An arginine sits on a loop of our target, between an alanine and a proline, with several binder side chains gathered around it. The target is an NTF2 fold immunity protein domain-containing protein from Pseudomonadota, and the binder is a 64-residue minibinder. Every structure and binding effect here comes from computation rather than measurement.

The target sequence: MESVERLRCFIEDMLEWETSFGSKRRAHQREMPDDQEGRLCLVQDNREKLLGIFEKHLSSSALATTAQARLSTMGTARPPEYAQLIVEGTEAQVGKKVYIETYNEKSIVSRRRYSMVFDGEDSRVDAIYAWRESSDKWEKMRAI

The starting binder: MKDLKPYGEHAEELYDMLRLVKSTFSEEERESAQRELRHYAFIMLPPDLQARFKREFGDYLPKN

The predicted pose of the binder on its target:
């Protein structure tokens, strides 16, 4: 799978996960606030779904690092963090990696950059960077 | 304790997120819920409501 298609599919899967889990978590808390067992099941089910998305799209390096951080926190945002648009014309190959930028106007970190690596002909999401306005540089994010 | 009616169209979302912060089981879960709340308040609320929210519910926000 080519890099832009891989990244698009990853972002779509993450957006769906983020919105679905966030909505269900809030609805469960509203409707069944005392149901701790049900809440733990909801969290575990959605952690397994998130792990499945990561296994489908991420490099082994990302799986071992930034994916684990996200699986630990299970963080979601409103509006969704993964409502990201791929910025046309930003795909650039630098050595063995491909870099692609995204944009989300409704995010505190609006400009992001993904590095993609190859497993044979299969492109995988390897790392994510945030544009830091204050320092004018890309900073690697701890969690994807 | 505090009334969310002044927040208008945002009241239901804020109510849901405040409830989540109050009822978490773990520090990780609480921190995640607090960051979601801060994100919403910073992105979605107009400046006057942001200032009001910080005054009324600042204890629910992450200390950063």
């Amino acid at each position: 799978m080519e890099s832009v298609e891989r990244l698009r599919c990853f972002i779509e899967d993450m957006l769906e996960w983020e919105t679905s889990f966030g909505s269900k978590r809030r609805a469960h808390q509203r409707e069944m606030p005392d149901d701790q067992e049900g809440r733990l099941c909801l969290v575990q089910d959605n952690r397994e779904k998130l792990l499945g998305i990561f296994e489908k799209h991420l490099s082994s390096s990302a799986l071992a690092t930034t994916a684990q951080a996200r699986l630990s926190t299970m963080g979601t945002a409103r509006p969704p963090e993964y409502a990201q648009l791929i910025v046309e014309g930003t795909e650039a190959q630098v050595g063995k990696k491909v870099y692609i930028e995204t944009y989300n106007e409704k995010s505190i970190v609006s400009r992001r950059r993904y590095s993609m690596v190859f497993d044979g002909e299969d492109s995988r999401v390897d790392a994510i960077y945030a544009w830091r306005e204050s320092s004018d540089k890309w900073e690697k994010m701890r969690a994807i | 304790m505090k009334d969310l009616k002044p927040y208008g169209e945002h009241a239901e979302e804020l109510y849901d997120m405040l409830r989540l912060v109050k009822s978490t089981f773990s520090e990780e879960e609480r921190e995640s819920a607090q960051r979601e709340l801060r994100h919403y308040a910073f992105i979605m609320l107009p400046p006057d409501l942001q200032a009001r929210f910080k005054r009324e519910f600042g204890d629910y926000l992450p200390k950063n």

That arginine is target R78, and it shares the site with R25, R26, R30 and R39. The binder meets them with two helices and the loop between. Each trial makes substitutions in the binder and is judged against the parent sequence, meaning the best design so far.

## Trial 1

We begin with S to D at position 23 and H to E at position 39. The serine hydrogen-bonds to target Q29 and R39, while the histidine lies among target A77, R78, S107 and I108 and bonds to the P79 backbone.

Predicted binding is reduced. The variant has no reliable placement, so its contacts cannot tell us why.

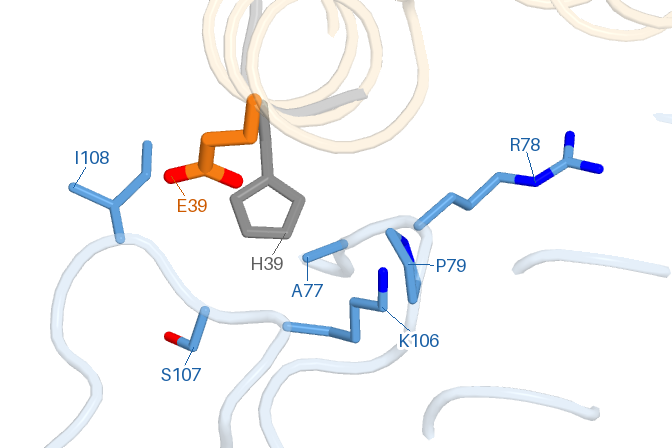
H to E at position 39, overlaid on the parent pose, with the old side chain gray, the new one orange, and target residues including R78, P79 and I108 blue. Dashes in these pictures mark polar contacts in a single prediction; the text goes by what most predictions agree on, which may be fewer bonds.

## Trial 2

Now take S to D at position 23 alone, replacing the hydroxyl that bonds to target Q29.

This is expected to hurt. The bound geometry is uncertain, but a negative charge may suit this spot poorly, despite the site's many arginines.

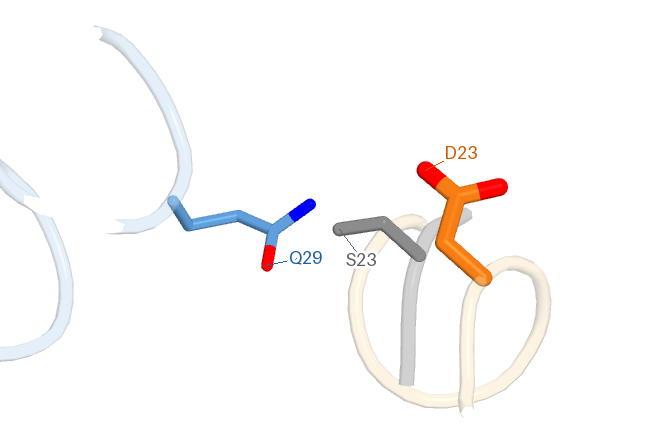
S to D at position 23, beside target Q29.

## Trial 3

Next is E to Q at position 36, in the second helix. The glutamate forms salt bridges with target R25 and R26, hydrogen-bonds to T76 and rests along T76 to R78.

The substitution is predicted to be deleterious, and no clear pose emerges. Glutamine keeps the shape without the charge, so losing the salt bridges is a plausible cost.

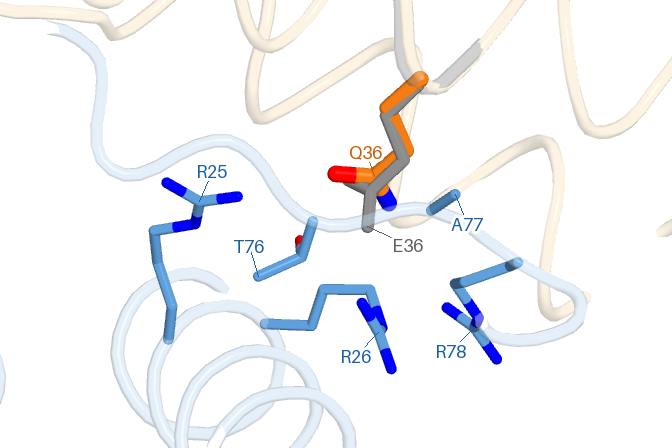
E to Q at position 36, overlaid near target R25, R26 and T76.

## Trial 4

Here we combine F to D at position 25, H to R at position 39 and Y to F at position 40. The loop phenylalanine leans on target Q36, R39 and L40; the histidine and tyrosine both meet target R78.

Predicted binding is sharply reduced, with no dependable pose. Lost nonpolar contact or repulsion from target R78 could contribute, but we cannot separate them.

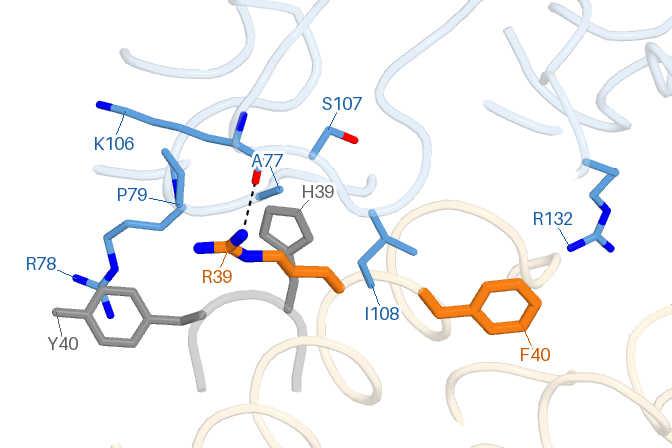
H to R at position 39 and Y to F at position 40, near target R78, P79 and I108.

## Trial 5

Consider R to G at position 19 with E to W at position 36. The arginine grazes target Q29, R30 and P33; the glutamate pairs with target R25 and R26.

Together they are expected to help, and both enter the parent sequence. The binder shifts, laying the tryptophan across target T73, G75, T76 and A77, with a hydrogen bond to the T76 backbone. Binder D16 gains a salt bridge to target R78. The broad ring may offset the lost charge as glutamine could not, though removing an arginine near target R30 might also matter.

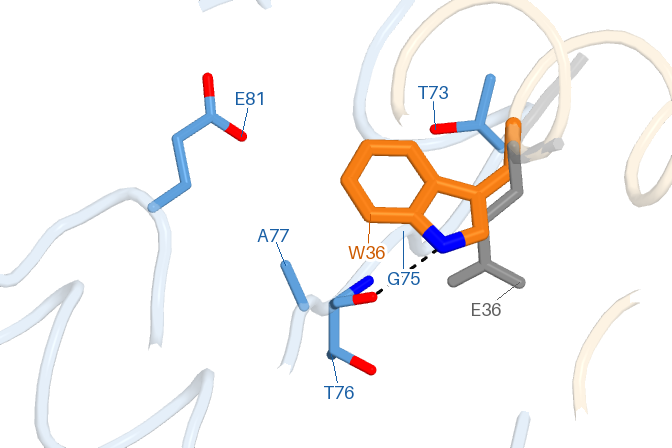
E to W at position 36, shown in the variant's pose with target T73, G75, T76 and A77.

## Trial 6

We try A to L at position 33, where the second-helix alanine makes no lasting target contact.

This is predicted to be strongly deleterious. Without a trustworthy pose, we can only infer that leucine needs more room than this position offers.

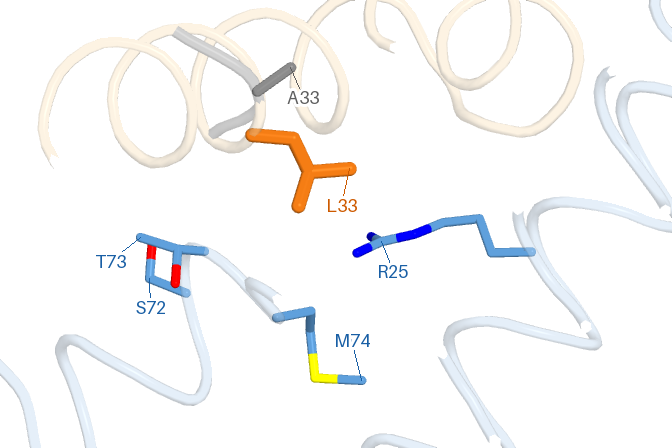
A to L at position 33, overlaid near target R25, S72, T73 and M74.

## Trial 7

This trial brings D to E at position 16, R to Y at position 35 and I to E at position 43. The aspartate pairs with target R30 and R78, and the arginine bonds to target S72. The isoleucine touches target E81 and V109, its backbone bonding to S107, I108 and V109.

The set is expected to hurt badly, and its placement is unresolved. One suspect is the new acid near target E81.

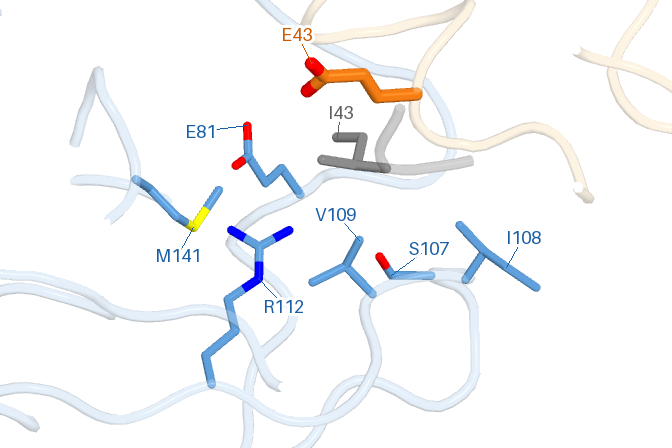
I to E at position 43, overlaid near target E81, I108 and V109.

## Trial 8

Take Y to V at position 40 with I to F at position 43. The tyrosine now rests on target A77, and the isoleucine against target E81 and V109.

Predicted binding is greatly reduced, leaving no clear pose. Both replacements are nonpolar, which suggests that shape matters at one or both positions.

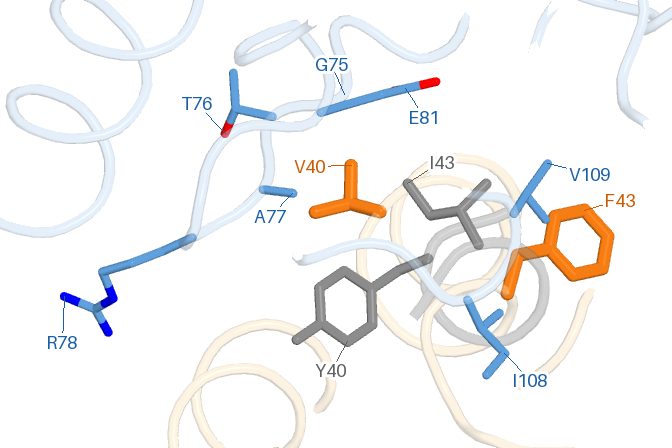
Y to V at position 40 and I to F at position 43, overlaid near target A77, E81 and V109.

## Trial 9

Now comes S to N at position 23. In this parent, the serine hydrogen-bonds to target R39 through both side chain and backbone.

Predicted binding is improved, and we keep the asparagine. It only brushes target R39, so the contacts do not explain the gain. The contrast with aspartate, tested in an earlier parent, hints that a neutral side chain is preferred.

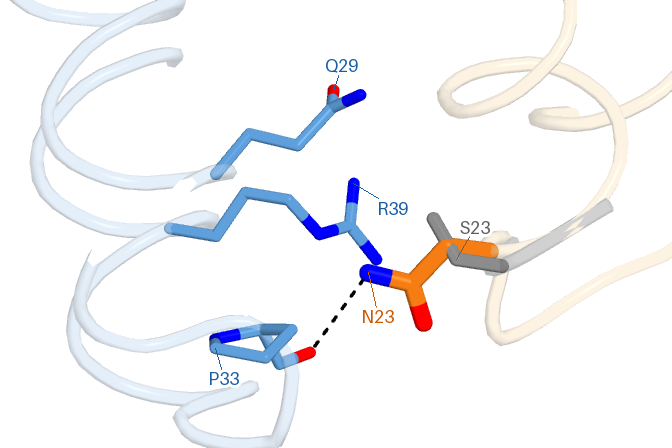
S to N at position 23, with target Q29, P33 and R39.

## Trial 10

We pair E to I at position 29 with I to E at position 43. The glutamate forms a salt bridge with target R39; the isoleucine contacts target E81 and V109.

The pair is predicted to be highly deleterious and cannot be placed reliably. Breaking the salt bridge, charging a nonpolar contact, or both may be responsible.

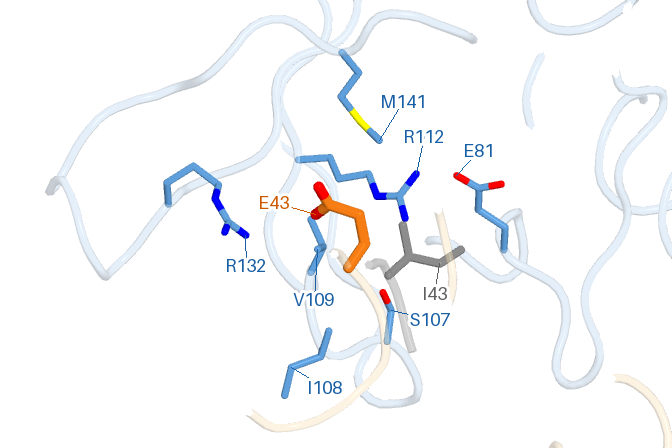
I to E at position 43, overlaid among target E81, S107, I108 and V109.

## Trial 11

Next are L to W at position 20, W to E at position 36 and H to M at position 39. The leucine touches target R25 and Q29, the tryptophan covers the target loop around T76, and the histidine bonds to target E81.

Predicted binding is much reduced, and the pose is uncertain. Glutamate was accommodated at position 36 earlier, so suspicion leans toward the other substitutions, without isolating either.

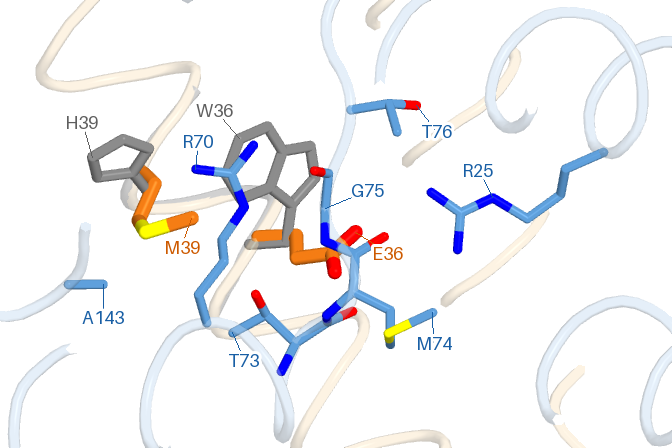
W to E at position 36 and H to M at position 39, overlaid near target R25, R70 and T76.

## Trial 12

Here we make M to R at position 17, S to M at position 32 and L to I at position 45. The methionine skims target T76 and A77, the serine bonds to the target S72 backbone, and the leucine just reaches target I108.

These are expected to hurt considerably. No pose is dependable, but a new arginine near target R25 and R26 could be repelled, and methionine lacks the serine's hydroxyl.

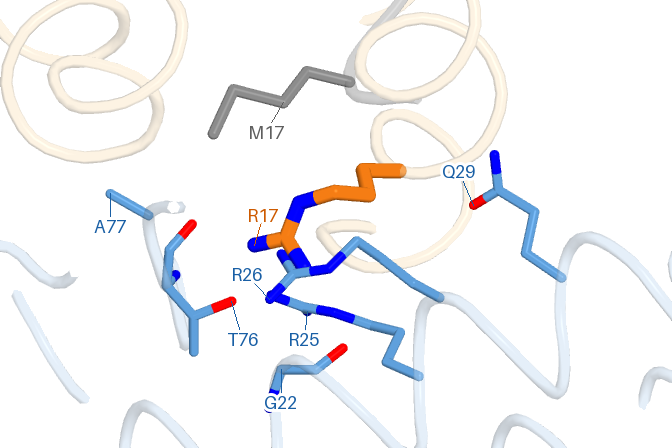
M to R at position 17, overlaid near target R25, R26 and T76.

## Trial 13

Consider F to Y at position 25 and H to F at position 39. The phenylalanine sits against target Q36 and R39; the histidine hydrogen-bonds to target E81.

Although both positions stay aromatic, predicted binding is steeply reduced. With the placement unresolved, either the added hydroxyl or the loss of histidine's polar nitrogens could be at fault.

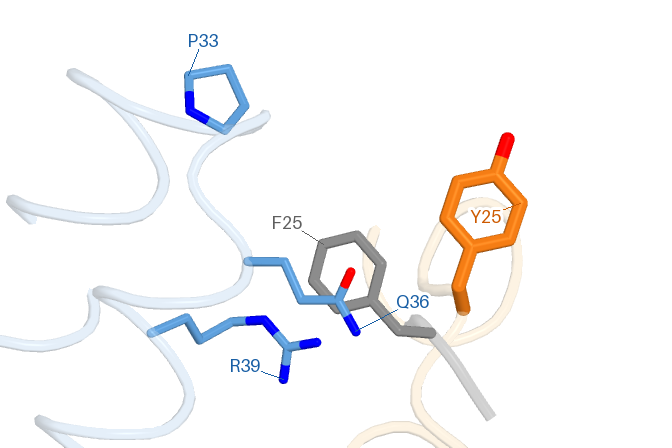
F to Y at position 25, overlaid near target P33, Q36 and R39.

## Trial 14

We revisit A to L at position 33, now with binder N23 present. The alanine still has no steady partner on the target.

Again, this is expected to hurt severely, and no clear pose appears. The repeat supports the idea that space is tight.

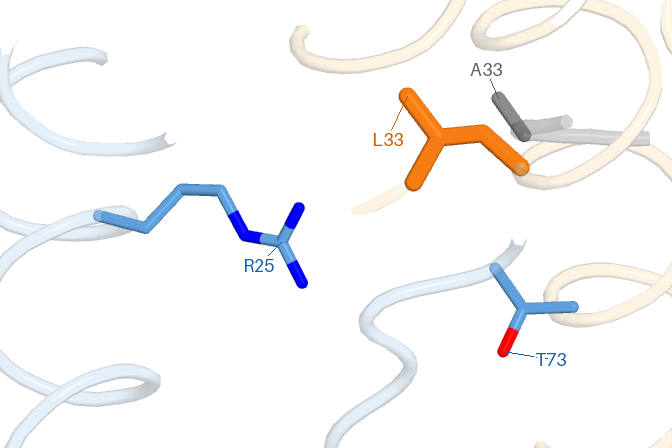
A to L at position 33, with target R25 and T73.

## Trial 15

This trial combines T to A at position 24, E to I at position 28 and W to E at position 36. The threonine grazes target R39, and the glutamate has no stable contact. The tryptophan spans target R70, T73 and G75 to A77.

The combination is predicted to be beneficial, and all three carry forward. The pose shifts: binder E36 pairs with target R26 and hydrogen-bonds to T76, while binder H39 settles against target A77 and I108. The new alanine and isoleucine make only light contact. Since the same substitution at position 36 appears in trial 11, its companions evidently matter.

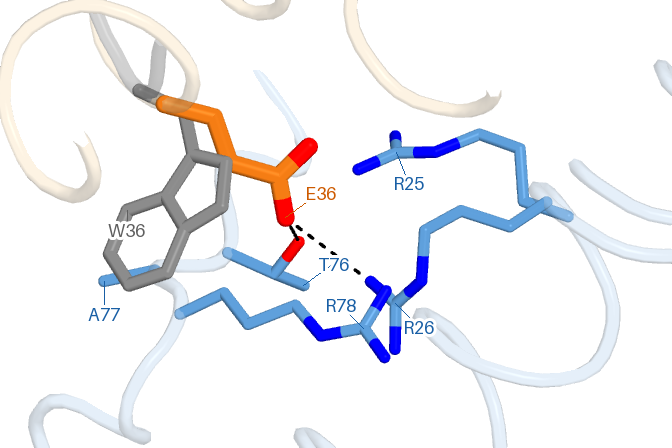
W to E at position 36, shown in the variant's pose with target R26, T76 and R78.

## Trial 16

Now take E to Q at position 29 and Y to F at position 40. The glutamate pairs with target R39, and the tyrosine lies against target R78.

Predicted binding is reduced. The glutamine bonds instead to the target T73 backbone, and the phenylalanine keeps the R78 contact. Binder F25 and H39 even gain contacts, but the lost salt bridge or hydroxyl apparently outweighs them.

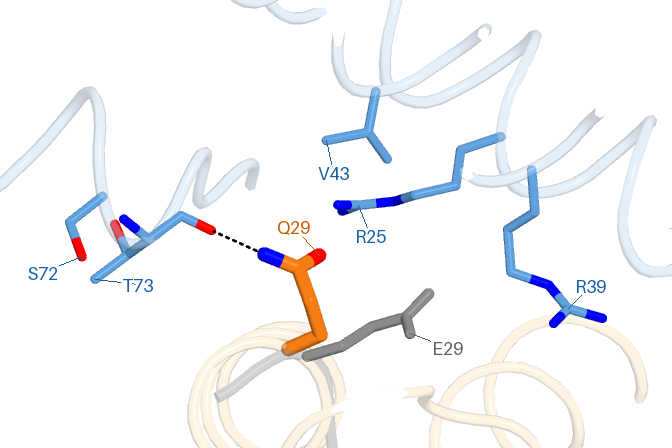
E to Q at position 29, with target R39 and T73.

## Trial 17

We turn to D to S at position 16 and M to A at position 44. The aspartate touches target R26 and forms a salt bridge with R30; the methionine rests on target P79.

This pair is expected to help and joins the parent sequence. The serine hydrogen-bonds to target R30 and the R26 backbone, while the alanine hardly reaches P79. Binder E12 picks up a salt bridge to target R30, perhaps covering for the aspartate, though neither substitution is tested alone.

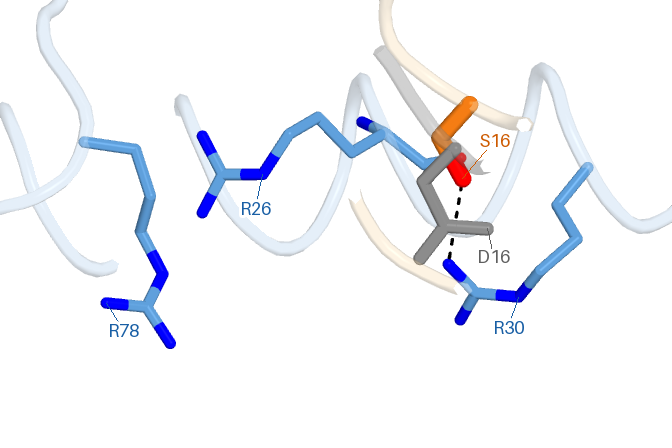
D to S at position 16, with target R26, R30 and R78.

## Trial 18

Next come F to E at position 25 and Y to D at position 40. The phenylalanine nestles against target Q36, R39 and L40, and the tyrosine against target R78.

The pair is predicted to be strongly deleterious, with no reliable pose. Nearby arginines might seem to welcome acids, but ring packing is probably worth more.

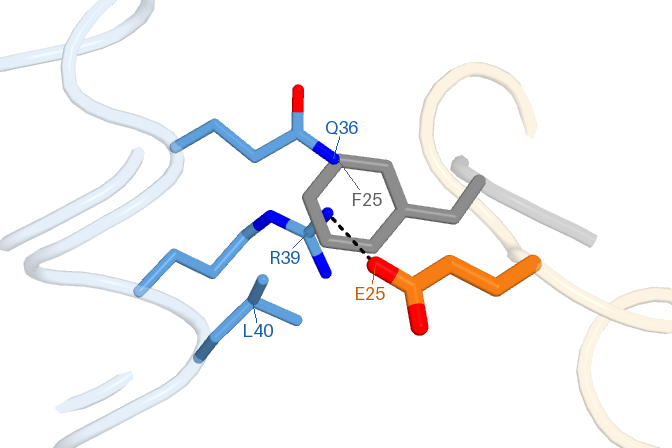
F to E at position 25, with target Q36, R39 and L40.

## Trial 19

Here, Y to E at position 40 stands alone, replacing the ring beside target R78.

Predicted binding is greatly reduced, and the geometry is uncertain. Arginine's flat guanidinium group can stack on aromatic rings, and a possible salt bridge seems a poor substitute for such packing.

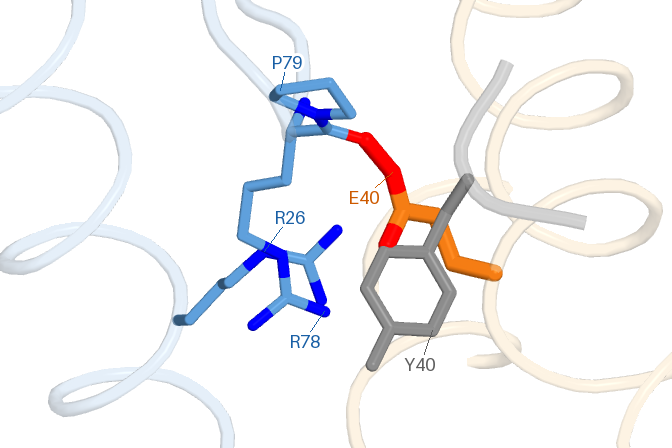
Y to E at position 40, with target R26, R78 and P79.

## What the predictions favor

The best design comes from trial 17, with predicted binding greatly improved over the start. It carries binder S16, G19, N23, A24, I28 and A44, with E36 restored.

Its sequence: MKDLKPYGEHAEELYSMLGLVKNAFSEIERESAQRELRHYAFIALPPDLQARFKREFGDYLPKN

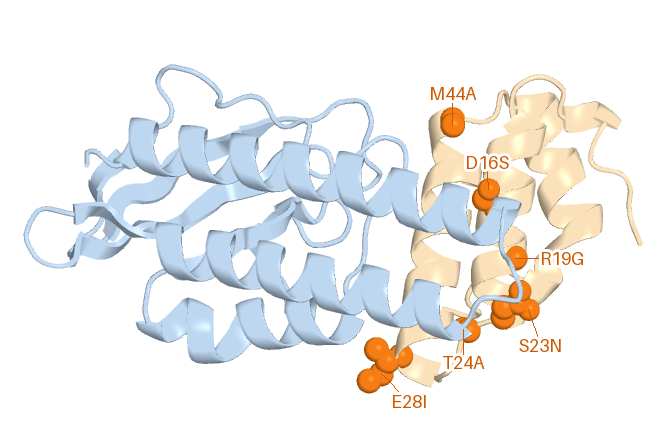
The final complex, with the target pale blue, the binder pale orange and side chains that differ from the start as orange spheres.

The predictions favor acids at particular places around this arginine-rich site. Binder E12 meets target R30, binder E13 meets target R26 and R78, binder E29 meets target R39, and binder E36 meets target R26. Tryptophan is also accommodated at position 36 in a shifted pose, whereas glutamine is disfavored. Neutral polar side chains suit positions 16 and 23.

Between those charges, the predictions favor fitted packing: phenylalanine at position 25 against target Q36, R39 and L40, and tyrosine at position 40 against target R78. Histidine at position 39 offers both a ring and hydrogen bonds, and with nonpolar isoleucine at position 43 it spans the target loops carrying P79 and I108. Much of this evidence comes from combined substitutions, so individual preferences remain tentative.

The clearest things to avoid, each tested alone, are leucine's bulk at position 33, aspartate at position 23, glutamine at position 36 and glutamate at position 40. Even beside an arginine, the predictions can favor a ring over an opposite charge.